# Changing a nanobody against an Ig-like domain-containing protein

The target is an Ig-like domain-containing protein: MIFCYIFTGDVRQFSEFYFANEPQDMTVERDVPTMFNCMAIGNPKPTIEWKKDGTFLNLFGEMRRSILNNGSLRFSNIIHNKNEKPDEGLYQCVASVDSLGTIVSRMARLQVACKYISYSSNYGLMLDE

The starting nanobody, numbered sequentially rather than by an antibody scheme: EVQLVESGGGVVQPGRSLRLSCAASGFTISSSAMHWVRQAPGKGLEWIGNIRAIGSTEYNPSLKSLVTISRDDSTNTLYLQMNSLRAEDTAIYYCARQEGEDYGGGRSSVSWGKGTLVTVSS

All structures and binding effects described here are computed, not measured.

Step 1. What happens when the binder's Ala53 changes to Lys and Glu58 to Thr in CDR2, with Asp102 to Gln in CDR3? Result: the variant is inferior by the score, so the start remains the running best. Neither design has a reliable placement on the target, so contacts cannot explain the difference.

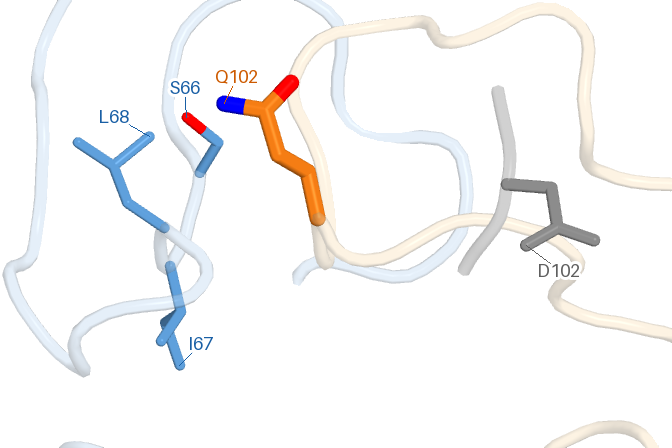
Overlay of Asp102 to Gln near target Ser66, Ile67 and Leu68, with the old side chain gray, the new one orange and target residues blue. Only one of the repeated predictions is pictured each time, with dashes for its possible hydrogen bonds; only those that persist from model to model count as bonds in the text.

Step 2. What about Glu101 to Asn and Tyr103 to Leu, both in CDR3? Result: the score is about level, and the start stays. Removing a charge and an aromatic ring leaves the binding position just as uncertain.

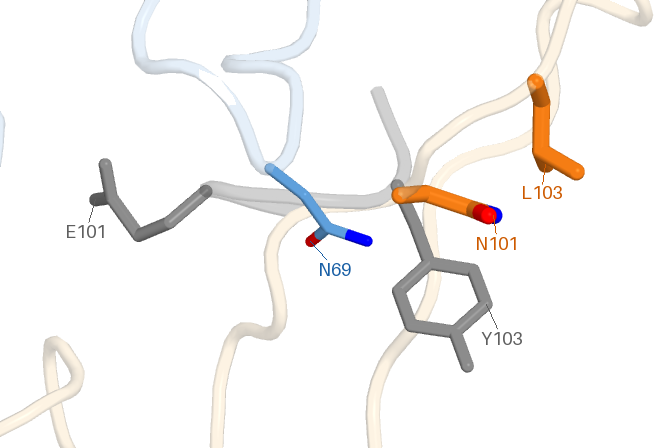
Overlay of Glu101 to Asn and Tyr103 to Leu near target Asn69.

Step 3. How does Ile29 to Val in CDR1 fare alongside Glu101 to Asp and Gly105 to Asp in CDR3? Result: this design is far superior by the score and becomes the running best. A defined interface appears, in which Asp101 hydrogen-bonds to target Ser66, rests against Ser66 and Leu68, and pairs backbone to backbone with target Ile67. Val29 makes no lasting contact, and Asp105 only grazes target Arg74. The shorter acid at 101 probably fits this target strand well, though no change is tested alone.

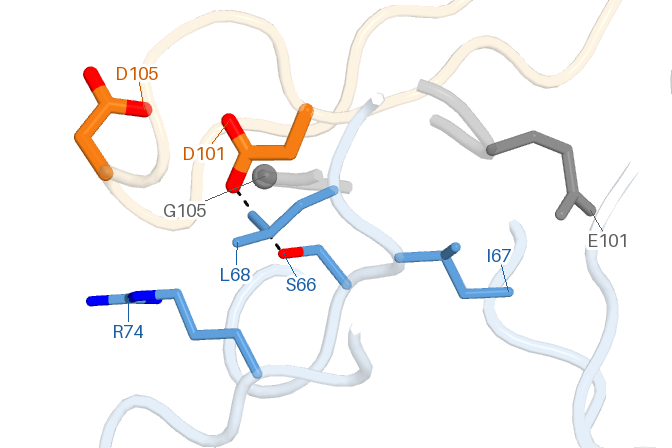
Overlay of Glu101 to Asp and Gly105 to Asp near target Ser66, Ile67, Leu68 and Arg74.

Step 4. What follows from Arg52 to Asn in CDR2, with Asp101 to Glu and Asp105 to Gly? Result: the variant is far inferior by the score and is dropped. Arg52 had lain against target Glu49 and Phe56, and Asp101 along the strand, but now no clear binding position emerges. Val29 remains, so it seems insufficient to hold the interface.

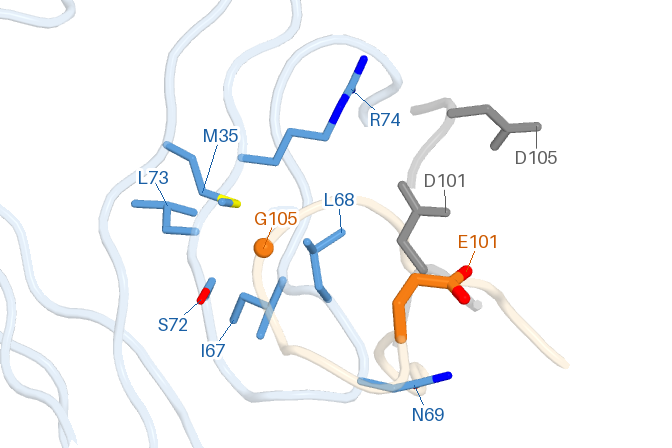
Overlay of Asp101 to Glu and Asp105 to Gly near target Ile67, Leu68 and Arg74.

Step 5. What do Ala53 to Val and Ile54 to Gly in CDR2 do, together with Gly104 to Arg in CDR3? Result: by the score, this is far inferior to the running best. Ala53 had met target Thr47 and Glu49, Ile54 had covered target Phe56, and Gly104 had a backbone hydrogen bond to target Arg74. Placement becomes unreliable, perhaps through crowding at the small residues or loss of hydrophobic cover.

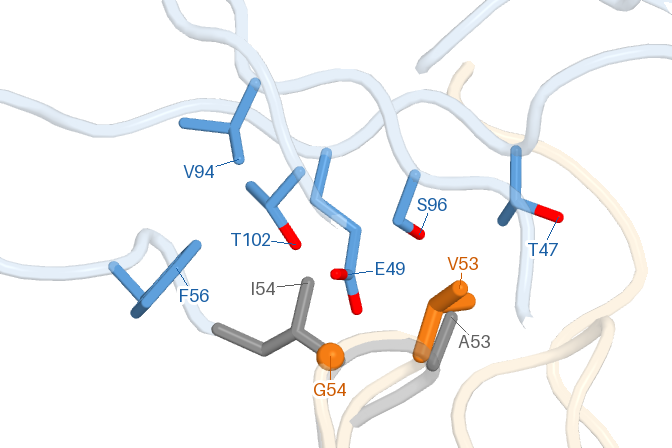
Overlay of Ile54 to Gly and Ala53 to Val near target Thr47, Glu49 and Phe56.

Step 6. How does the binder respond to Ser31 to Thr in CDR1, Glu58 to Lys and Asp105 to Pro? Result: it comes out far inferior by the score, with no dependable placement. Ser31 had a backbone hydrogen bond to target Thr47, while the two acids only brushed target Asn58 and Arg74. Those light contacts explain little, though proline might distort CDR3.

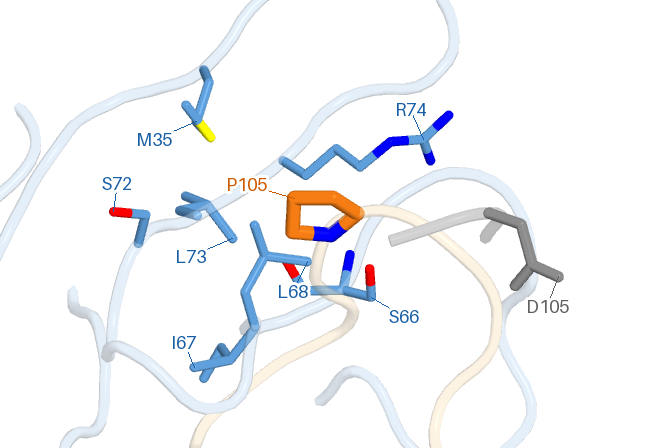
Overlay of Asp105 to Pro near target Ser66, Leu68 and Arg74.

Step 7. What if Arg52 to Ser accompanies Asp102 to Pro and Arg107 to Tyr in CDR3? Result: the score marks this as far inferior, and the predicted interface becomes uncertain. Arg52 had contacted target Glu49 and Phe56, Asp102 had hydrogen-bonded to target Asn69, and Arg107 had skimmed target Met63. Lost bulk at 52 or a rigid proline beside Asp101 could be responsible.

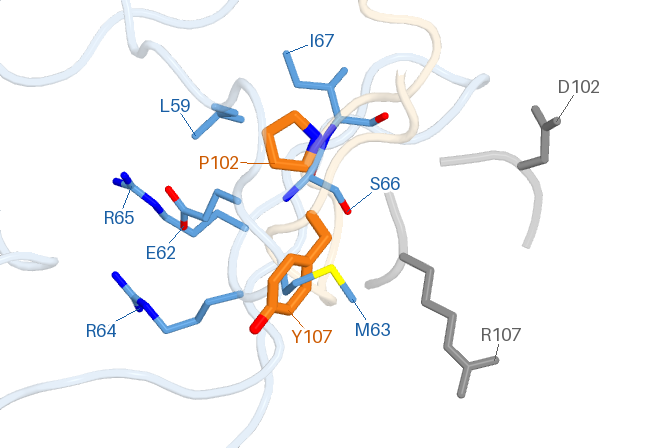
Overlay of Arg107 to Tyr and Asp102 to Pro near target Met63, Arg65 and Ser66.

Step 8. Where do Ser31 to Gln, Ile54 to Val and, in CDR3, Ser108 to Asp lead? Result: the design is superior by the score, and all three changes carry forward. Val54 keeps the contact with target Phe56, adds one with target Thr102 and gains a backbone hydrogen bond to target Glu49. Gln31 retains the backbone bond to target Thr47, while position 108 trades a faint touch of target Met63 for faint touches of Leu59 and Ser66. The smaller valine may let CDR2 sit closer, but its effect is not isolated.

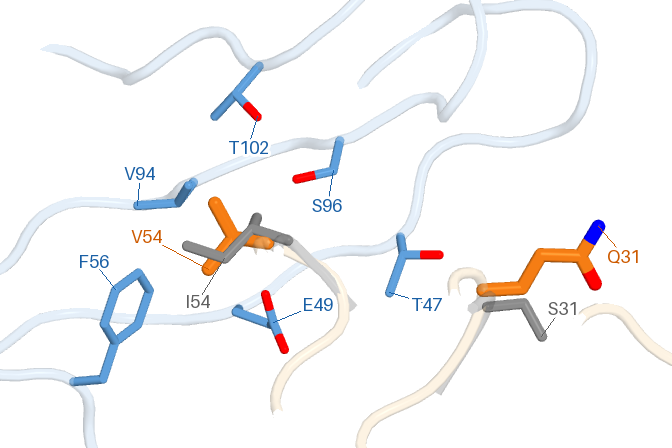
Ile54 to Val and Ser31 to Gln near target Thr47, Glu49, Phe56 and Thr102.

Step 9. What comes of Ser56 to Arg in CDR2, Asp102 to Glu and Gly104 to Val? Result: the variant is far inferior by the score and cannot be placed with confidence. Ser56 and Asp102 had lightly met target Phe56 and Asn69 respectively, and Gly104 had its backbone bond to target Arg74. Each replacement is larger, so crowding is plausible.

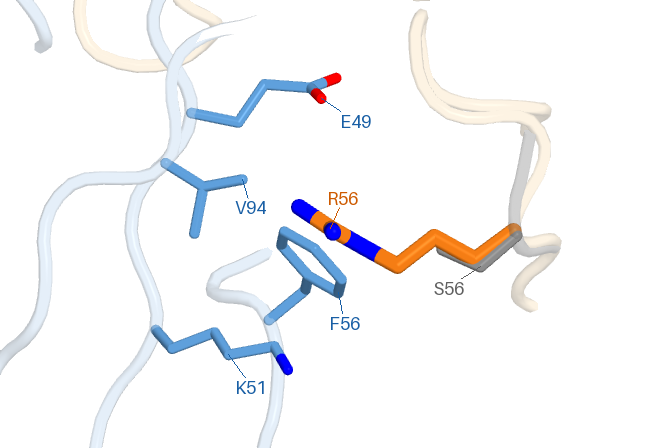
Overlay of Ser56 to Arg near target Glu49, Lys51, Phe56 and Val94.

Step 10. How do Arg52 to Phe, Glu58 to Val and, in CDR3, Val110 to Tyr compare? Result: they are about even by the score and are not kept. Phe52 holds arginine's contacts with target Glu49 and Phe56 and also reaches Leu57 and Asn58, suggesting that bulk matters more here than charge. Val58 has no stable contact, and Tyr110 lies against target Phe60 as valine did. Binder Ser56 settles onto target Phe56, but binder Ala96 and Gln98 leave Phe60, so gains and losses may cancel.

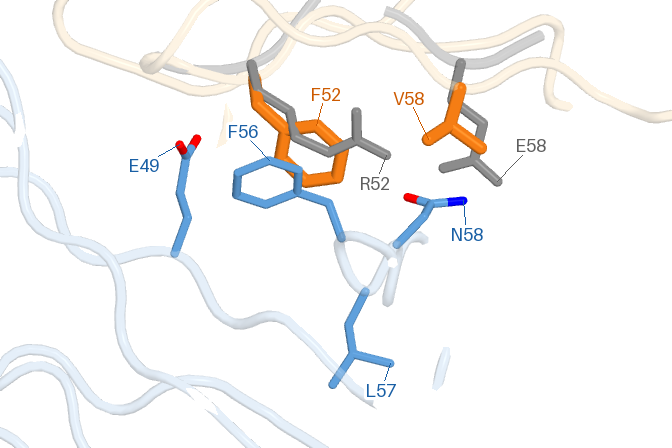
Arg52 to Phe and Glu58 to Val near target Glu49, Phe56, Leu57 and Asn58.

Step 11. What is the effect of Ser30 to Asn in CDR1 with Asp101 to Pro? Result: the pair is far inferior by the score, leaving the binding position unresolved. Ser30 had only grazed target Asp98, whereas Asp101 in the running best has its strand contacts plus a salt bridge to target Arg74. Proline lacks both the charge and a backbone hydrogen-bond donor, making it the likelier cause.

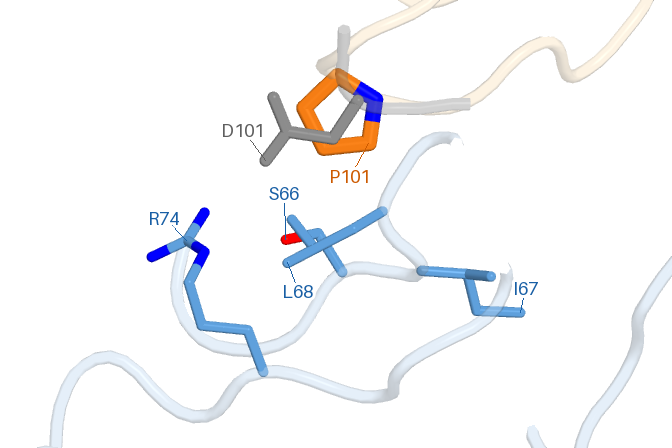
Asp101 to Pro near target Ser66, Ile67, Leu68 and Arg74.

Step 12. What about Arg52 to Ser, Val54 to Ile and Asp105 to Gln? Result: far inferior by the score, this variant has no trustworthy placement. Isoleucine at 54 supported an interface earlier, and Asp105 hardly reached target Arg74. Suspicion therefore falls on serine, which may be too short to replace Arg52 against target Glu49 and Phe56.

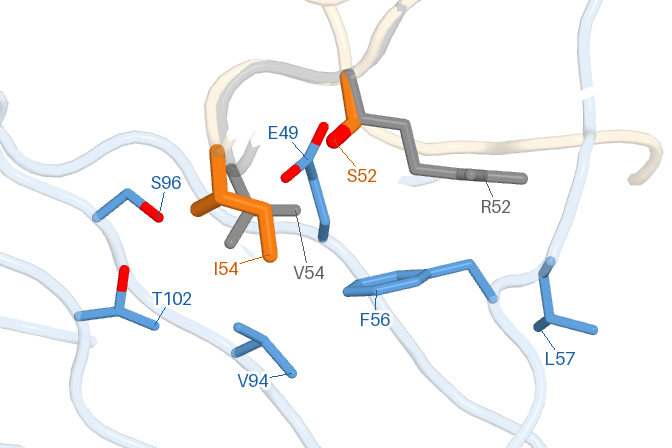
Overlay of Val54 to Ile and Arg52 to Ser near target Glu49, Phe56 and Thr102.

Step 13. What happens with Ser30 to Asp, Asp101 to Glu and, in CDR3, Gly106 to Tyr? Result: the design is far inferior by the score, and no firm interface is predicted. Gly106 had skimmed target Glu62, Met63, Ser66 and Arg74, where a ring may not fit. Glutamate may also overreach at the strand, and Asp30 could repel target Asp98.

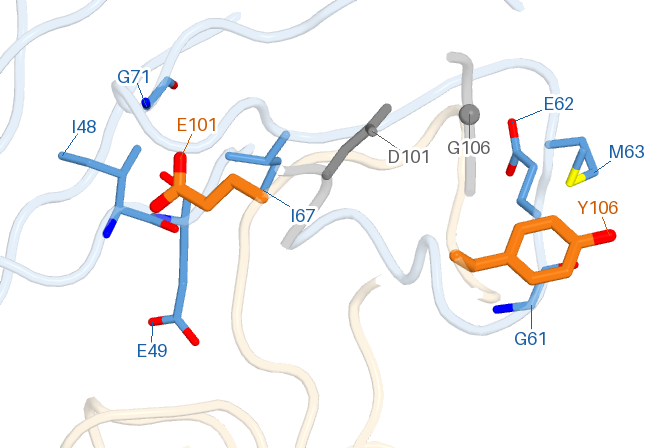
Overlay of Asp101 to Glu and Gly106 to Tyr near target Glu62, Met63 and Ile67.

Step 14. How does CDR2 take Asn50 to His and Val54 to Leu? Result: by the score the variant is far inferior, and its placement is doubtful. Asn50 had brushed target Asn58, and Val54 had engaged target Glu49, Phe56 and Thr102. Leucine branches farther from the backbone than valine or isoleucine and may fit poorly, though histidine could equally be at fault.

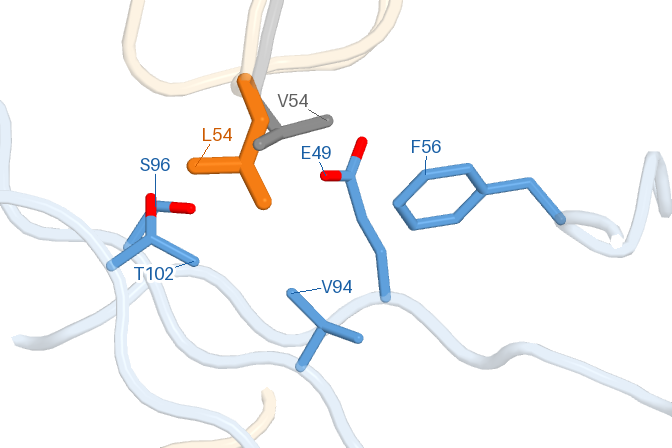
Overlay of Val54 to Leu near target Glu49, Phe56 and Thr102.

Step 15. What do Gly106 to Leu and Asp108 to Glu bring? Result: the design is far inferior by the score, although it keeps a defined interface. Leu106 gains packing against target Met63, but Glu108 loses aspartate's light contacts, and binder Gly104 loses its backbone bond to target Arg74. The loop may need glycine's flexibility more than added hydrophobic contact.

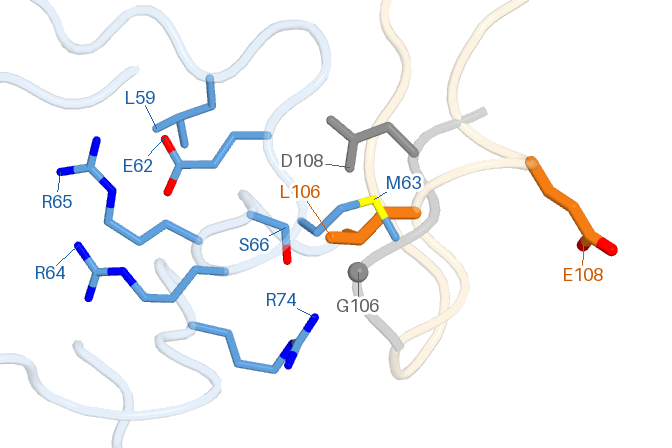
Gly106 to Leu and Asp108 to Glu near target Leu59, Met63, Ser66 and Arg74.

Step 16. Where do Glu58 to Asp, Asp101 to Glu and Asp105 to Gly leave the binder? Result: it is far inferior by the score, without a settled position. Glu58 had only marginal contact with target Phe56 and Asn58, as had Asp105 with target Arg74. Disturbing Asp101's strand contacts seems the likelier cause, although, as in step 4, positions 101 and 105 revert together.

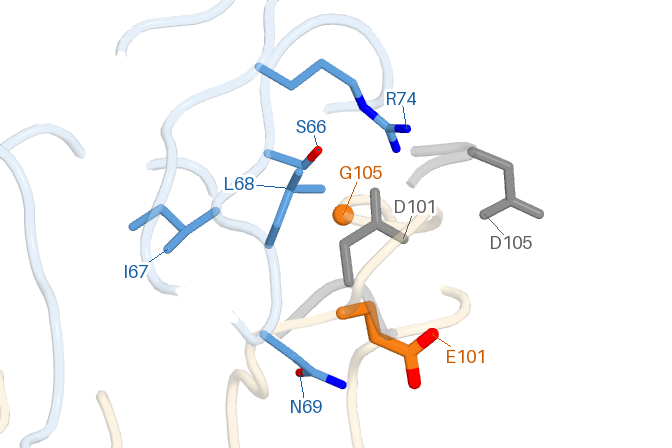
Asp101 to Glu and Asp105 to Gly near target Ser66, Ile67, Leu68 and Arg74.

Step 17. What follows from Gln31 to Ser and Asp108 to Asn? Result: the variant is superior by the score and becomes the running best. Ser31 keeps the backbone bond to target Thr47. Where Asp108 made only glancing contacts, Asn108 hydrogen-bonds to the backbone of target Arg65 and Ile67 and rests on Ser66. An amide can donate hydrogen bonds where a carboxylate cannot, which may explain the gain, though the changes come together. Meanwhile binder Trp47 loses contact with target Asn58, and Asp101 loses its salt bridge to target Arg74.

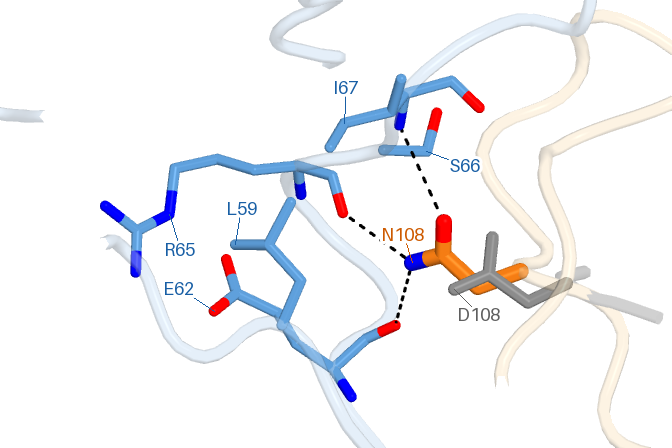
Asp108 to Asn near target Arg65, Ser66 and Ile67.

The overall best design comes from step 17: EVQLVESGGGVVQPGRSLRLSCAASGFTVSSSAMHWVRQAPGKGLEWIGNIRAVGSTEYNPSLKSLVTISRDDSTNTLYLQMNSLRAEDTAIYYCARQEGDDYGDGRNSVSWGKGTLVTVSS

It is far superior to the start by the score and has a confidently predicted interface. It carries Ile29 to Val, Ile54 to Val, Glu101 to Asp, Gly105 to Asp and Ser108 to Asn.

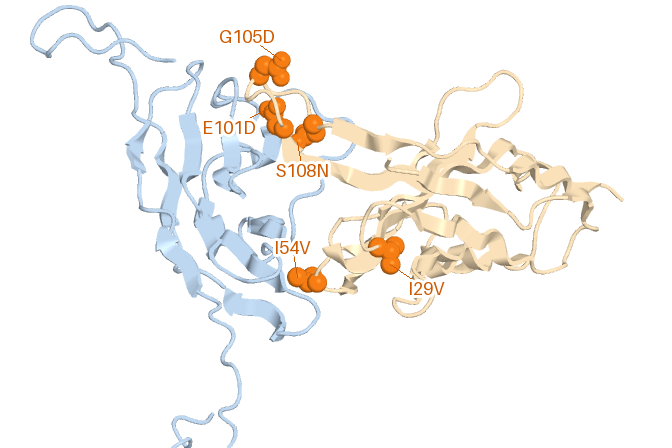
The whole final complex, with the target pale blue, the binder pale orange and side chains that differ from the start as orange spheres.

The predictions favor a binder that engages three patches. Along the target strand from Arg65 to Leu68, they favor short polar side chains, with Asp at binder position 101 and Asn at 108. At target Thr47, Glu49 and Phe56, they favor a large binder residue at 52 (Arg or Phe), compact Ala53 and Val54, and a backbone bond from position 31. Target Phe60 sits among binder His35, Val37, Trp47, Ala96, Gln98, Val110 and Trp112, a largely hydrophobic group that these steps scarcely test.

The predictions disfavor Glu or Pro at binder position 101, small residues at 52, Gly or Leu at 54, proline at 102 or 105, and bulk in place of Gly104 or Gly106. Each of these warnings is inferred from changes made in combination.